An arginine stood on one strand of the target, a DUF5655 domain-containing protein from Thermodesulfobacteriota, where two loops of a 121-residue nanobody met its long, charged side chain. Every structure and binding effect described here was predicted by computation, not measured.

Target sequence: MQELKSFFSDWDECDAKTVFQTFWRELEAMDGVKLEFKARPGITYSLRGTHPAQQKRELFVMVDVIDDDPEQRWLSVCFYDDMVTDPDEQGDWVPQGLLGEDARCFNVDELDEDFVAYVAARIREAGAAAGKSGS

Starting nanobody: EVQLLESGGGEVQPGGSLRLSCAASGFTFPFLIMSWYRQAPGKQREWVSTISYEGDAYYAESVKGRFTISRDNAKNTLYLQMSSLRAEDTAVYYCAAARAYSSWGGDGAYWGQGTLVTVKP

Here is the predicted structure of the unmutated complex.
């Protein structure tokens, strides 16, 4: 978690940073959720939500900051396709895209408050599913 | 220009082994994820295996225990060790790579041209 704090502190203010902080706060507010962070400078910075009740999967959400241009970072937020709903059809189905399983992924490159809230709702939905037995 | 080039295909008897390689060029840093897919004549392309940057490997049920995926991040090279080969493993094998999971399977992924593996009946 020190790497996450250092990464965030070094990141200049921009819309993508604000969105990342929103998703980070959503994950911290969820009961039972644990965070893992993997720093891969020049590639991605990956914030992962996990729940100790999960028996089949190692995570329920992957919030990746794409870092091939540090001045134009964007977010790739992926869920397992069967853990979330997508009623407004805003995400992309990505076959075998998340650790060998089908994924539902959202690209966030601007601070669109309605879309950010939509994706945050998916984070809460996935976290709730992860807290149930058999997830 | 980013390029992926598969090699190591060929003809083999049932029960035999082959090692596929995929050399990546045109960039200086490794991909987040790399995968093998395959396509038999007249069939849809199917996923075989995926490996993360850290080396975490995932496999289709049809190949578990027989195939091993690995990568060398320093050489930007992906491998597939195939053992206990069967006639149904006959296909063109494709290397694929992406910088983001959300790019996988679409326009954001890079694909090789393929290498043919033939397992004699």
């Amino acid at each position: 978690m020190q790497e996450l704090k250092s990464f965030f502190s070094d990141w200049d203010e921009c819309d993508a940073k604000t969105v990342f902080q929103t998703f980070w706060r959503e994950l911290e507010a969820m009961d039972g959720v644990k965070l893992e962070f993997k720093a891969r400078p020049g590639i991605t910075y990956s914030l992962r939500g996990t729940h100790p009740a999960q028996q089949k999967r190692e995570l329920f959400v992957m919030v990746d900051v794409i870092d091939d241009d540090p001045e134009q970072r964007w977010l790739s937020v992926c869920f397992y396709d069967d853990m979330v709903t997508d009623p407004d059809e805003q995400g992309d189905w990505v076959p075998q895209g998340l650790l060998g399983e089908d994924a539902r992924c959202f690209n966030v490159d601007e601070l669109d408050e309605d879309f950010v809230a939509y994706v945050a709702a998916r984070i809460r939905e996935a976290g709730a599913a992860a807290g149930k037995s058999g997830s | 220009e980013v390029q992926l080039l598969e090699s190591g295909g060929g003809e083999v008897q049932p029960g035999g082994s082959l090692r596929l390689s995929c050399a990546a060029s045109g960039f200086t840093f490794p991909f987040l994820i790399m995968s093998w897919y395959r396509q038999a004549p007249g069939k849809q392309r199917e996923w075989v295996s995926t490996i993360s940057y850290e080396g975490d490997a995932y496999y289709a049920e049809s190949v578990k225990g027989r195939f091993t995926i690995s990568r060398d991040n320093a050489k930007n090279t992906l491998y597939l060790q195939m053992s206990s080969l069967r006639a149904e493993d006959t296909a063109v094998y494709y290397c694929a790579a992406a910088r983001a999971y959300s790019s996988w399977g679409g326009d954001g992924a890079y694909w090789g041209q393929g290498t043919l593996v033939t397992v004699k009946p």

Residues were numbered sequentially along each chain, not by an antibody scheme. Each candidate was built from the working design, the best so far, and compared with it.

## Candidate 1: Tyr58Thr and Arg99Trp

When Tyr58Thr and Arg99Trp were introduced into the starting nanobody, predicted binding declined. Tyr58 in CDR2 had rested against target Leu99, and Arg99 in CDR3 had formed a salt bridge with target Asp68. Losing that charge pair may have mattered, but the candidate could not be placed reliably on the target. Neither replacement was kept.

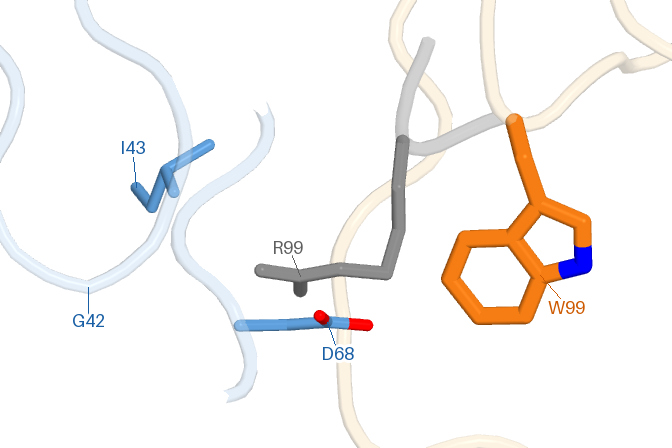
Arg99Trp near target Ile43 and Asp68, with the old side chain gray, the new one orange and target residues blue. Each close-up shows one of several predicted models, with close polar atoms joined by dashes; the text counts only contacts that most of the models share.

## Candidate 2: Tyr58Val and Ser103Asp

Tyr58Val with Ser103Asp moved predicted binding in neither direction. The valine preserved the packing against target Leu99 and added Gly100, while the CDR3 aspartate only grazed target Trp74. A smaller hydrophobic residue seemed adequate at binder position 58 in this setting, but the working design stayed unchanged.

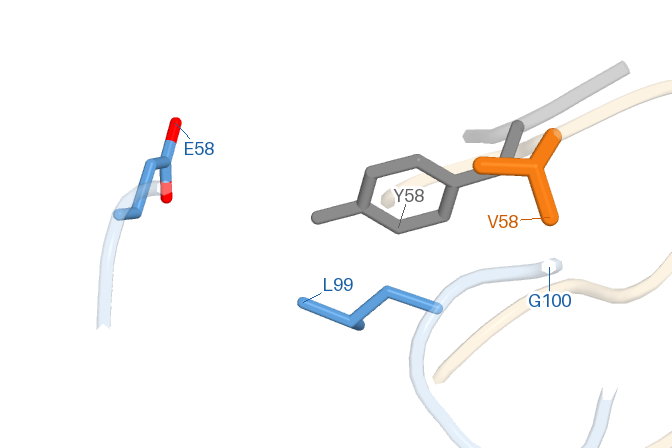
Tyr58Val beside target Glu58, Leu99 and Gly100.

## Candidate 3: Ala100Ser and Trp104Pro

In silico, affinity with Ala100Ser and Trp104Pro was on par with the working design. In CDR3, serine touched target Ile66 as alanine had, and proline retained target Val94 while losing Gly97. The large tryptophan ring apparently contributed little. The pair was not carried forward.

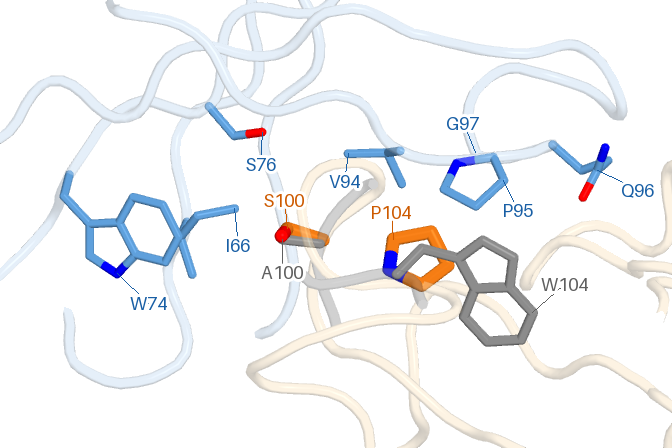
Ala100Ser and Trp104Pro with target Ile66, Val94 and Gly97.

## Candidate 4: Glu54Trp and Ala100Ile

The interface with Glu54Trp and Ala100Ile was predicted to be worse than the working design's. Glu54 in CDR2 had paired with target Arg40, and binder Ala100 had sat against target Ile66. No trustworthy model of the complex emerged, so lost charge and added bulk were only possible causes. Both replacements were dropped.

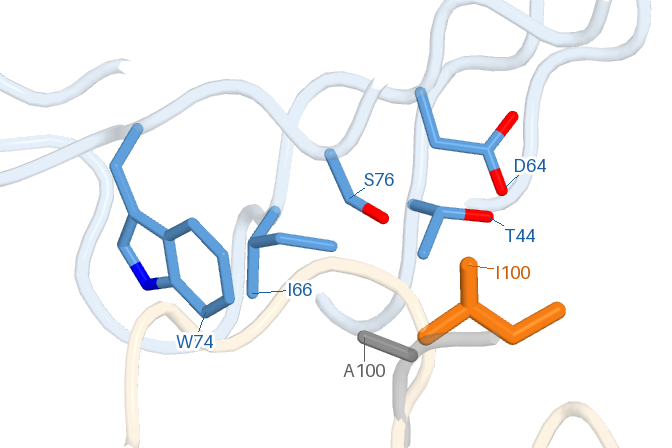
Ala100Ile, laid onto the earlier design's pose, near target Ile66, Trp74 and Ser76.

## Candidate 5: Glu54Asp and Tyr101Ala

Glu54Asp and Tyr101Ala left the binder's predicted hold about as it was. The aspartate formed salt bridges with target Lys38 and Arg40. Tyr101 in CDR3 had covered target Met62, Cys78, Gly97 and Leu98, whereas alanine made only glancing contacts. A gain may have offset a loss, though the pair could not establish that. Neither was adopted here.

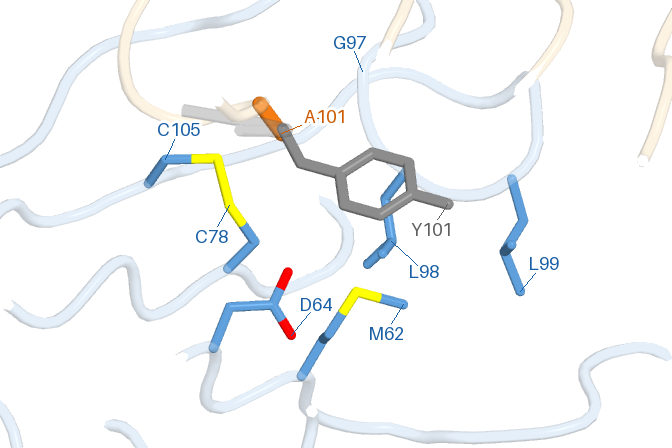
Tyr101Ala among target Met62, Cys78, Gly97 and Leu98.

## Candidate 6: Ser52Glu

When Ser52Glu was introduced, predicted binding improved. The CDR2 serine had made no lasting contact, but glutamate formed salt bridges with target Lys38, Arg40 and Arg48. Nearby, binder Tyr58 gained a hydrogen bond to target Lys38. Placing a negative charge in this basic cluster probably outweighed the CDR3 contacts lost at target Ile66 and Ser76. This candidate became the working design.

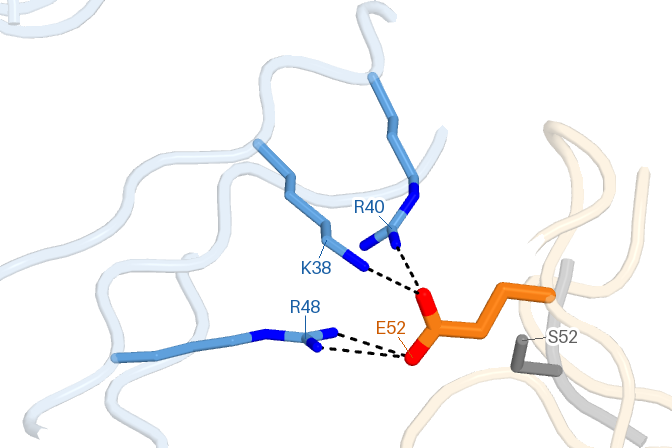
Ser52Glu facing target Lys38, Arg40 and Arg48.

## Candidate 7: Glu52Trp

Glu52Trp sent predicted binding sharply downward. A bulky, neutral ring could not reproduce the glutamate's salt bridges to the target's basic cluster. That was the likely reason, although the bound arrangement was too uncertain to inspect. The binder kept Glu52.

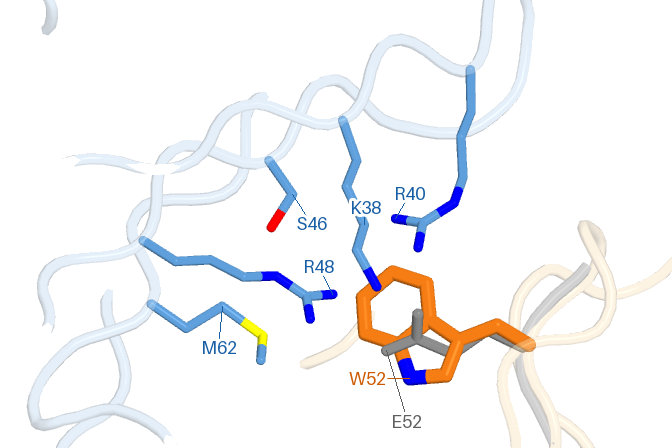
Glu52Trp, laid onto the earlier design's pose, near target Lys38, Arg40 and Arg48.

## Candidate 8: Glu52Asp

The computed affinity of the Glu52Asp variant fell far below that of the working design. Aspartate carried the same charge on a side chain one carbon shorter, yet gave no dependable pose. This suggested that binder position 52 needed reach as well as charge, and glutamate stayed.

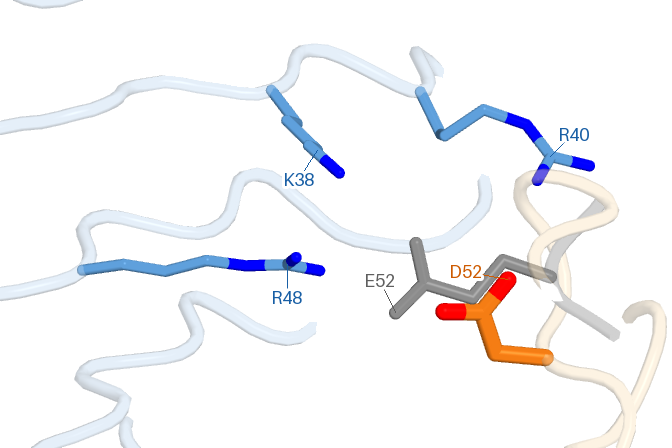
Glu52Asp with target Lys38, Arg40 and Arg48.

## Candidate 9: Glu54Asp

With Glu54Asp alone, the predicted interface was better than the working design's. Aspartate kept both the packing and the salt bridge with target Arg40, so the local contacts did not explain the gain. Elsewhere, binder Leu32 met target Thr44, and CDR3 recovered its contacts with target Ile66 and Ser76, while binder Tyr58 left target Glu58. The shorter acid may have let the loops settle more comfortably. It joined Glu52 in the working design.

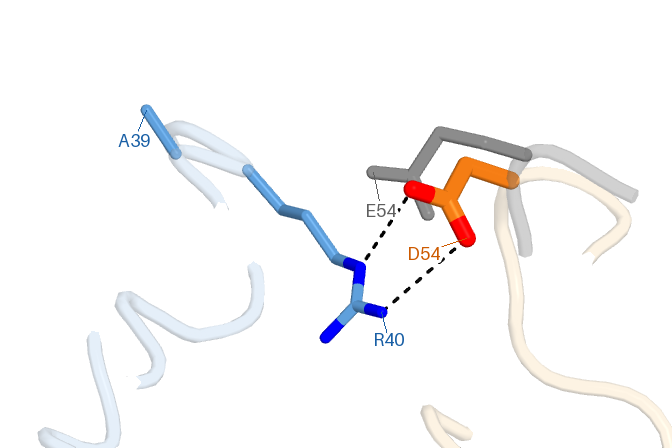
Glu54Asp beside target Ala39 and Arg40.

## Candidate 10: Tyr58Leu and Ser103Met

Tyr58Leu and Ser103Met left the modelled hold looser. By now, binder Tyr58 was hydrogen-bonded to target Arg48. Leucine preserved the packing against target Leu99 but had no hydroxyl for that bond, and binder Trp47 lost a backbone hydrogen bond to target Gln96. These losses may have outweighed the methionine's new packing against target Trp74, though neither replacement was tested alone. Both were set aside.

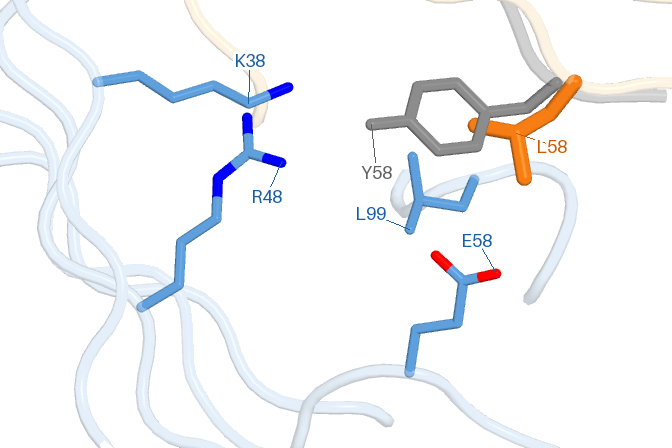
Tyr58Leu near target Arg48 and Leu99.

## Candidate 11: Phe29Ser and Leu32Tyr

When Phe29Ser and Leu32Tyr entered CDR1, predicted binding improved. Position 29 only brushed target Asp68, before and after. Tyr32 retained leucine's contacts with target Arg40, Ile43 and Thr44, reached Asp64, and hydrogen-bonded to both Arg48 and Asp64. A ring tipped with a hydroxyl plausibly suited this partly hydrophobic, partly charged patch, but the gain belonged to the pair. Both were carried forward.

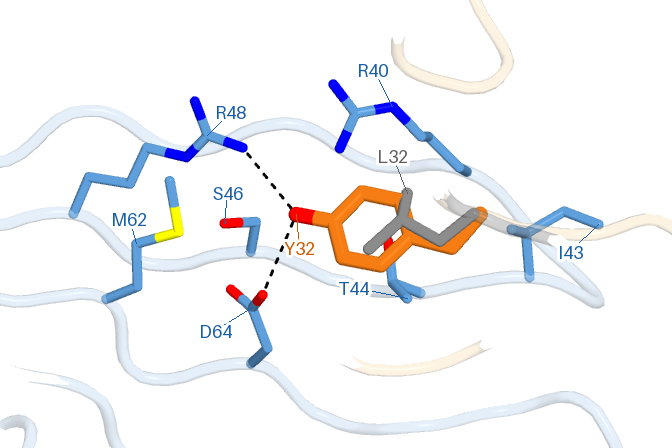
Leu32Tyr among target Arg40, Ile43, Thr44, Arg48 and Asp64.

## Candidate 12: Tyr53Phe

Tyr53Phe shifted predicted binding neither up nor down. Either CDR2 ring lay against target Ile43, suggesting that the hydroxyl was dispensable here. The working design retained Tyr53.

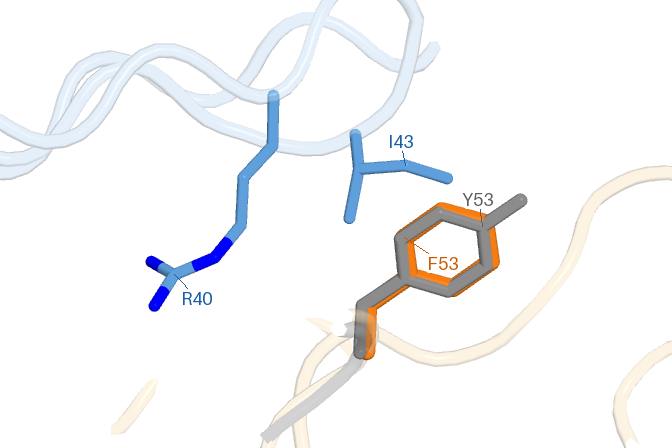
Tyr53Phe beside target Arg40 and Ile43.

## Candidate 13: Pro30Ile and Ser102Leu

In silico, affinity with Pro30Ile and Ser102Leu declined steeply. Isoleucine in CDR1 touched target Ile43 as proline had. Ser102 in CDR3 had hydrogen-bonded to target Ser76 and Asn107, whereas leucine offered only packing against target Trp74, Cys105 and Asn107. The missing bonds were a plausible cause, though a cost from replacing the rigid proline could not be excluded. Neither replacement was kept.

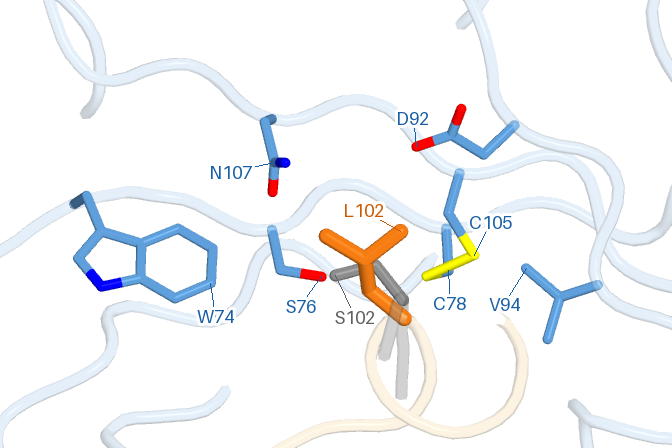
Ser102Leu with target Trp74, Ser76, Cys105 and Asn107.

## Candidate 14: Tyr32Arg and Asp54Tyr

The interface with Tyr32Arg and Asp54Tyr was predicted to be far worse than the working design's. The new arginine paired with target Asp64 but brought positive charge close to target Arg40 and Arg48. The new tyrosine touched target Arg40 without the former salt bridge. Together they probably spoiled the charge match, and both were discarded.

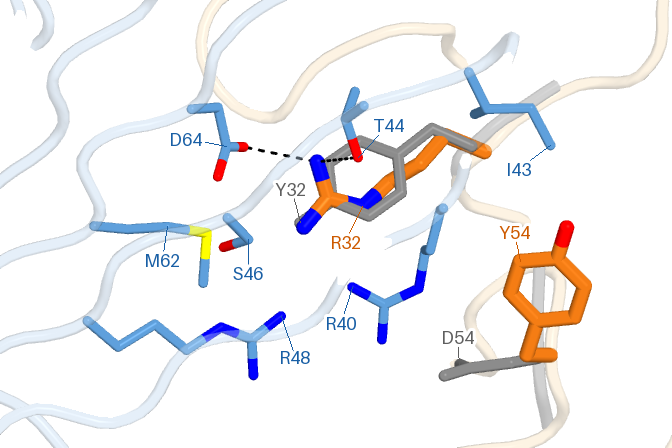
Tyr32Arg and Asp54Tyr near target Arg40, Arg48 and Asp64.

## Candidate 15: Glu52Tyr and Trp104Tyr

Glu52Tyr and Trp104Tyr left the predicted hold much looser. Binder Tyr52 exchanged salt bridges for packing against target Arg40 and a hydrogen bond to target Arg48, while binder Tyr32 lost its own bond to Arg48. Binder Tyr104 merely skimmed target Val94 and Gly97. The result fitted the preference for glutamate at position 52 without isolating it, and the working design stood.

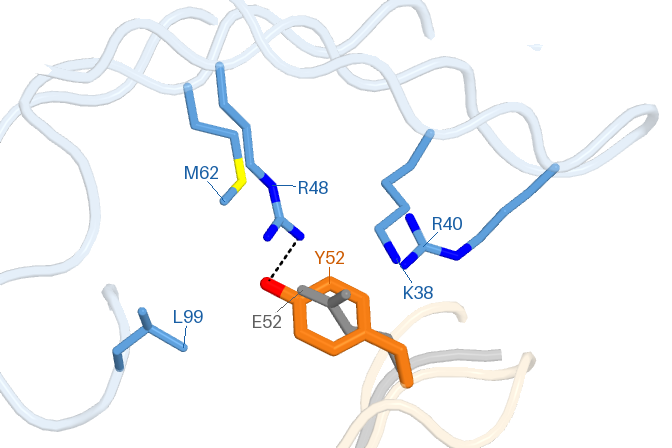
Glu52Tyr facing target Lys38, Arg40 and Arg48.

## Candidate 16: Ser102Arg

When Ser102Arg was introduced, predicted binding declined greatly. Arginine gained a salt bridge with target Asp92 and still bonded to target Asn107, but the hydrogen bonds to target Ser76 disappeared. In CDR2, Asp54 lost its packing and Asp56 its salt bridge with target Arg40. The long side chain seemed to unsettle the wider interface, so serine stayed.

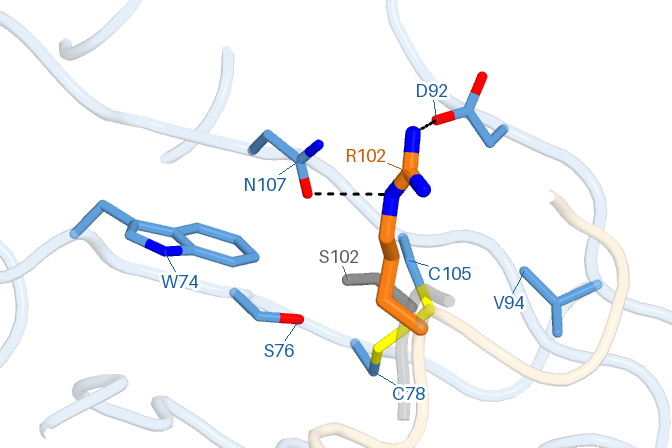
Ser102Arg among target Ser76, Asp92 and Asn107.

## The resulting design

The best design was candidate 11, which carried Phe29Ser, Leu32Tyr, Ser52Glu and Glu54Asp. It was predicted to bind far better than the starting nanobody, with a confidently modelled interface.

Final sequence: EVQLLESGGGEVQPGGSLRLSCAASGFTSPFYIMSWYRQAPGKQREWVSTIEYDGDAYYAESVKGRFTISRDNAKNTLYLQMSSLRAEDTAVYYCAAARAYSSWGGDGAYWGQGTLVTVKP

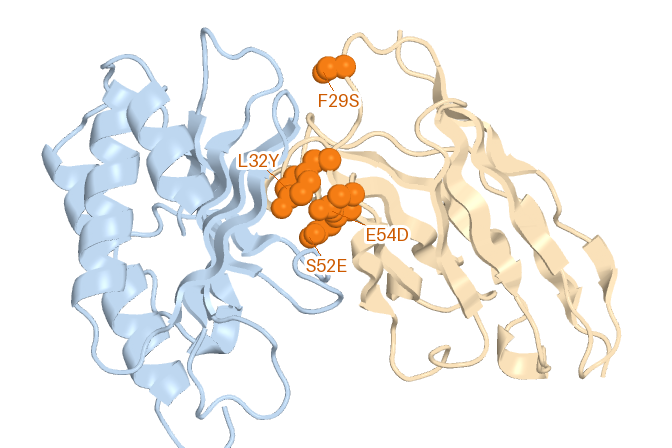
The whole final complex, with the target pale blue, the binder pale orange and side chains that differ from the start as orange spheres.

## What the target wanted

The predictions favored an acidic CDR2 opposite target Lys38, Arg40 and Arg48: glutamate at binder position 52, aspartate at 54, and the unvaried Asp56. They also favored tyrosines at binder positions 32 and 58, each combining packing with hydrogen bonding, although that evidence came from paired replacements.

In CDR3, they favored a small, hydrogen-bonding serine at 102, accompanied by Arg99 opposite target Asp68 and a small residue at 100. The binder's framework residues Tyr37, Arg45 and Trp47 held the target loop around Gln96 but were never varied. Binder position 53 accepted either ring tried, and 101 and 104 each tolerated a smaller residue within a pair.

The predictions argued against shortening or neutralizing binder Glu52, putting bulk at 102, and bringing positive charge near the target's basic cluster, even where a replacement offered a new salt bridge in return.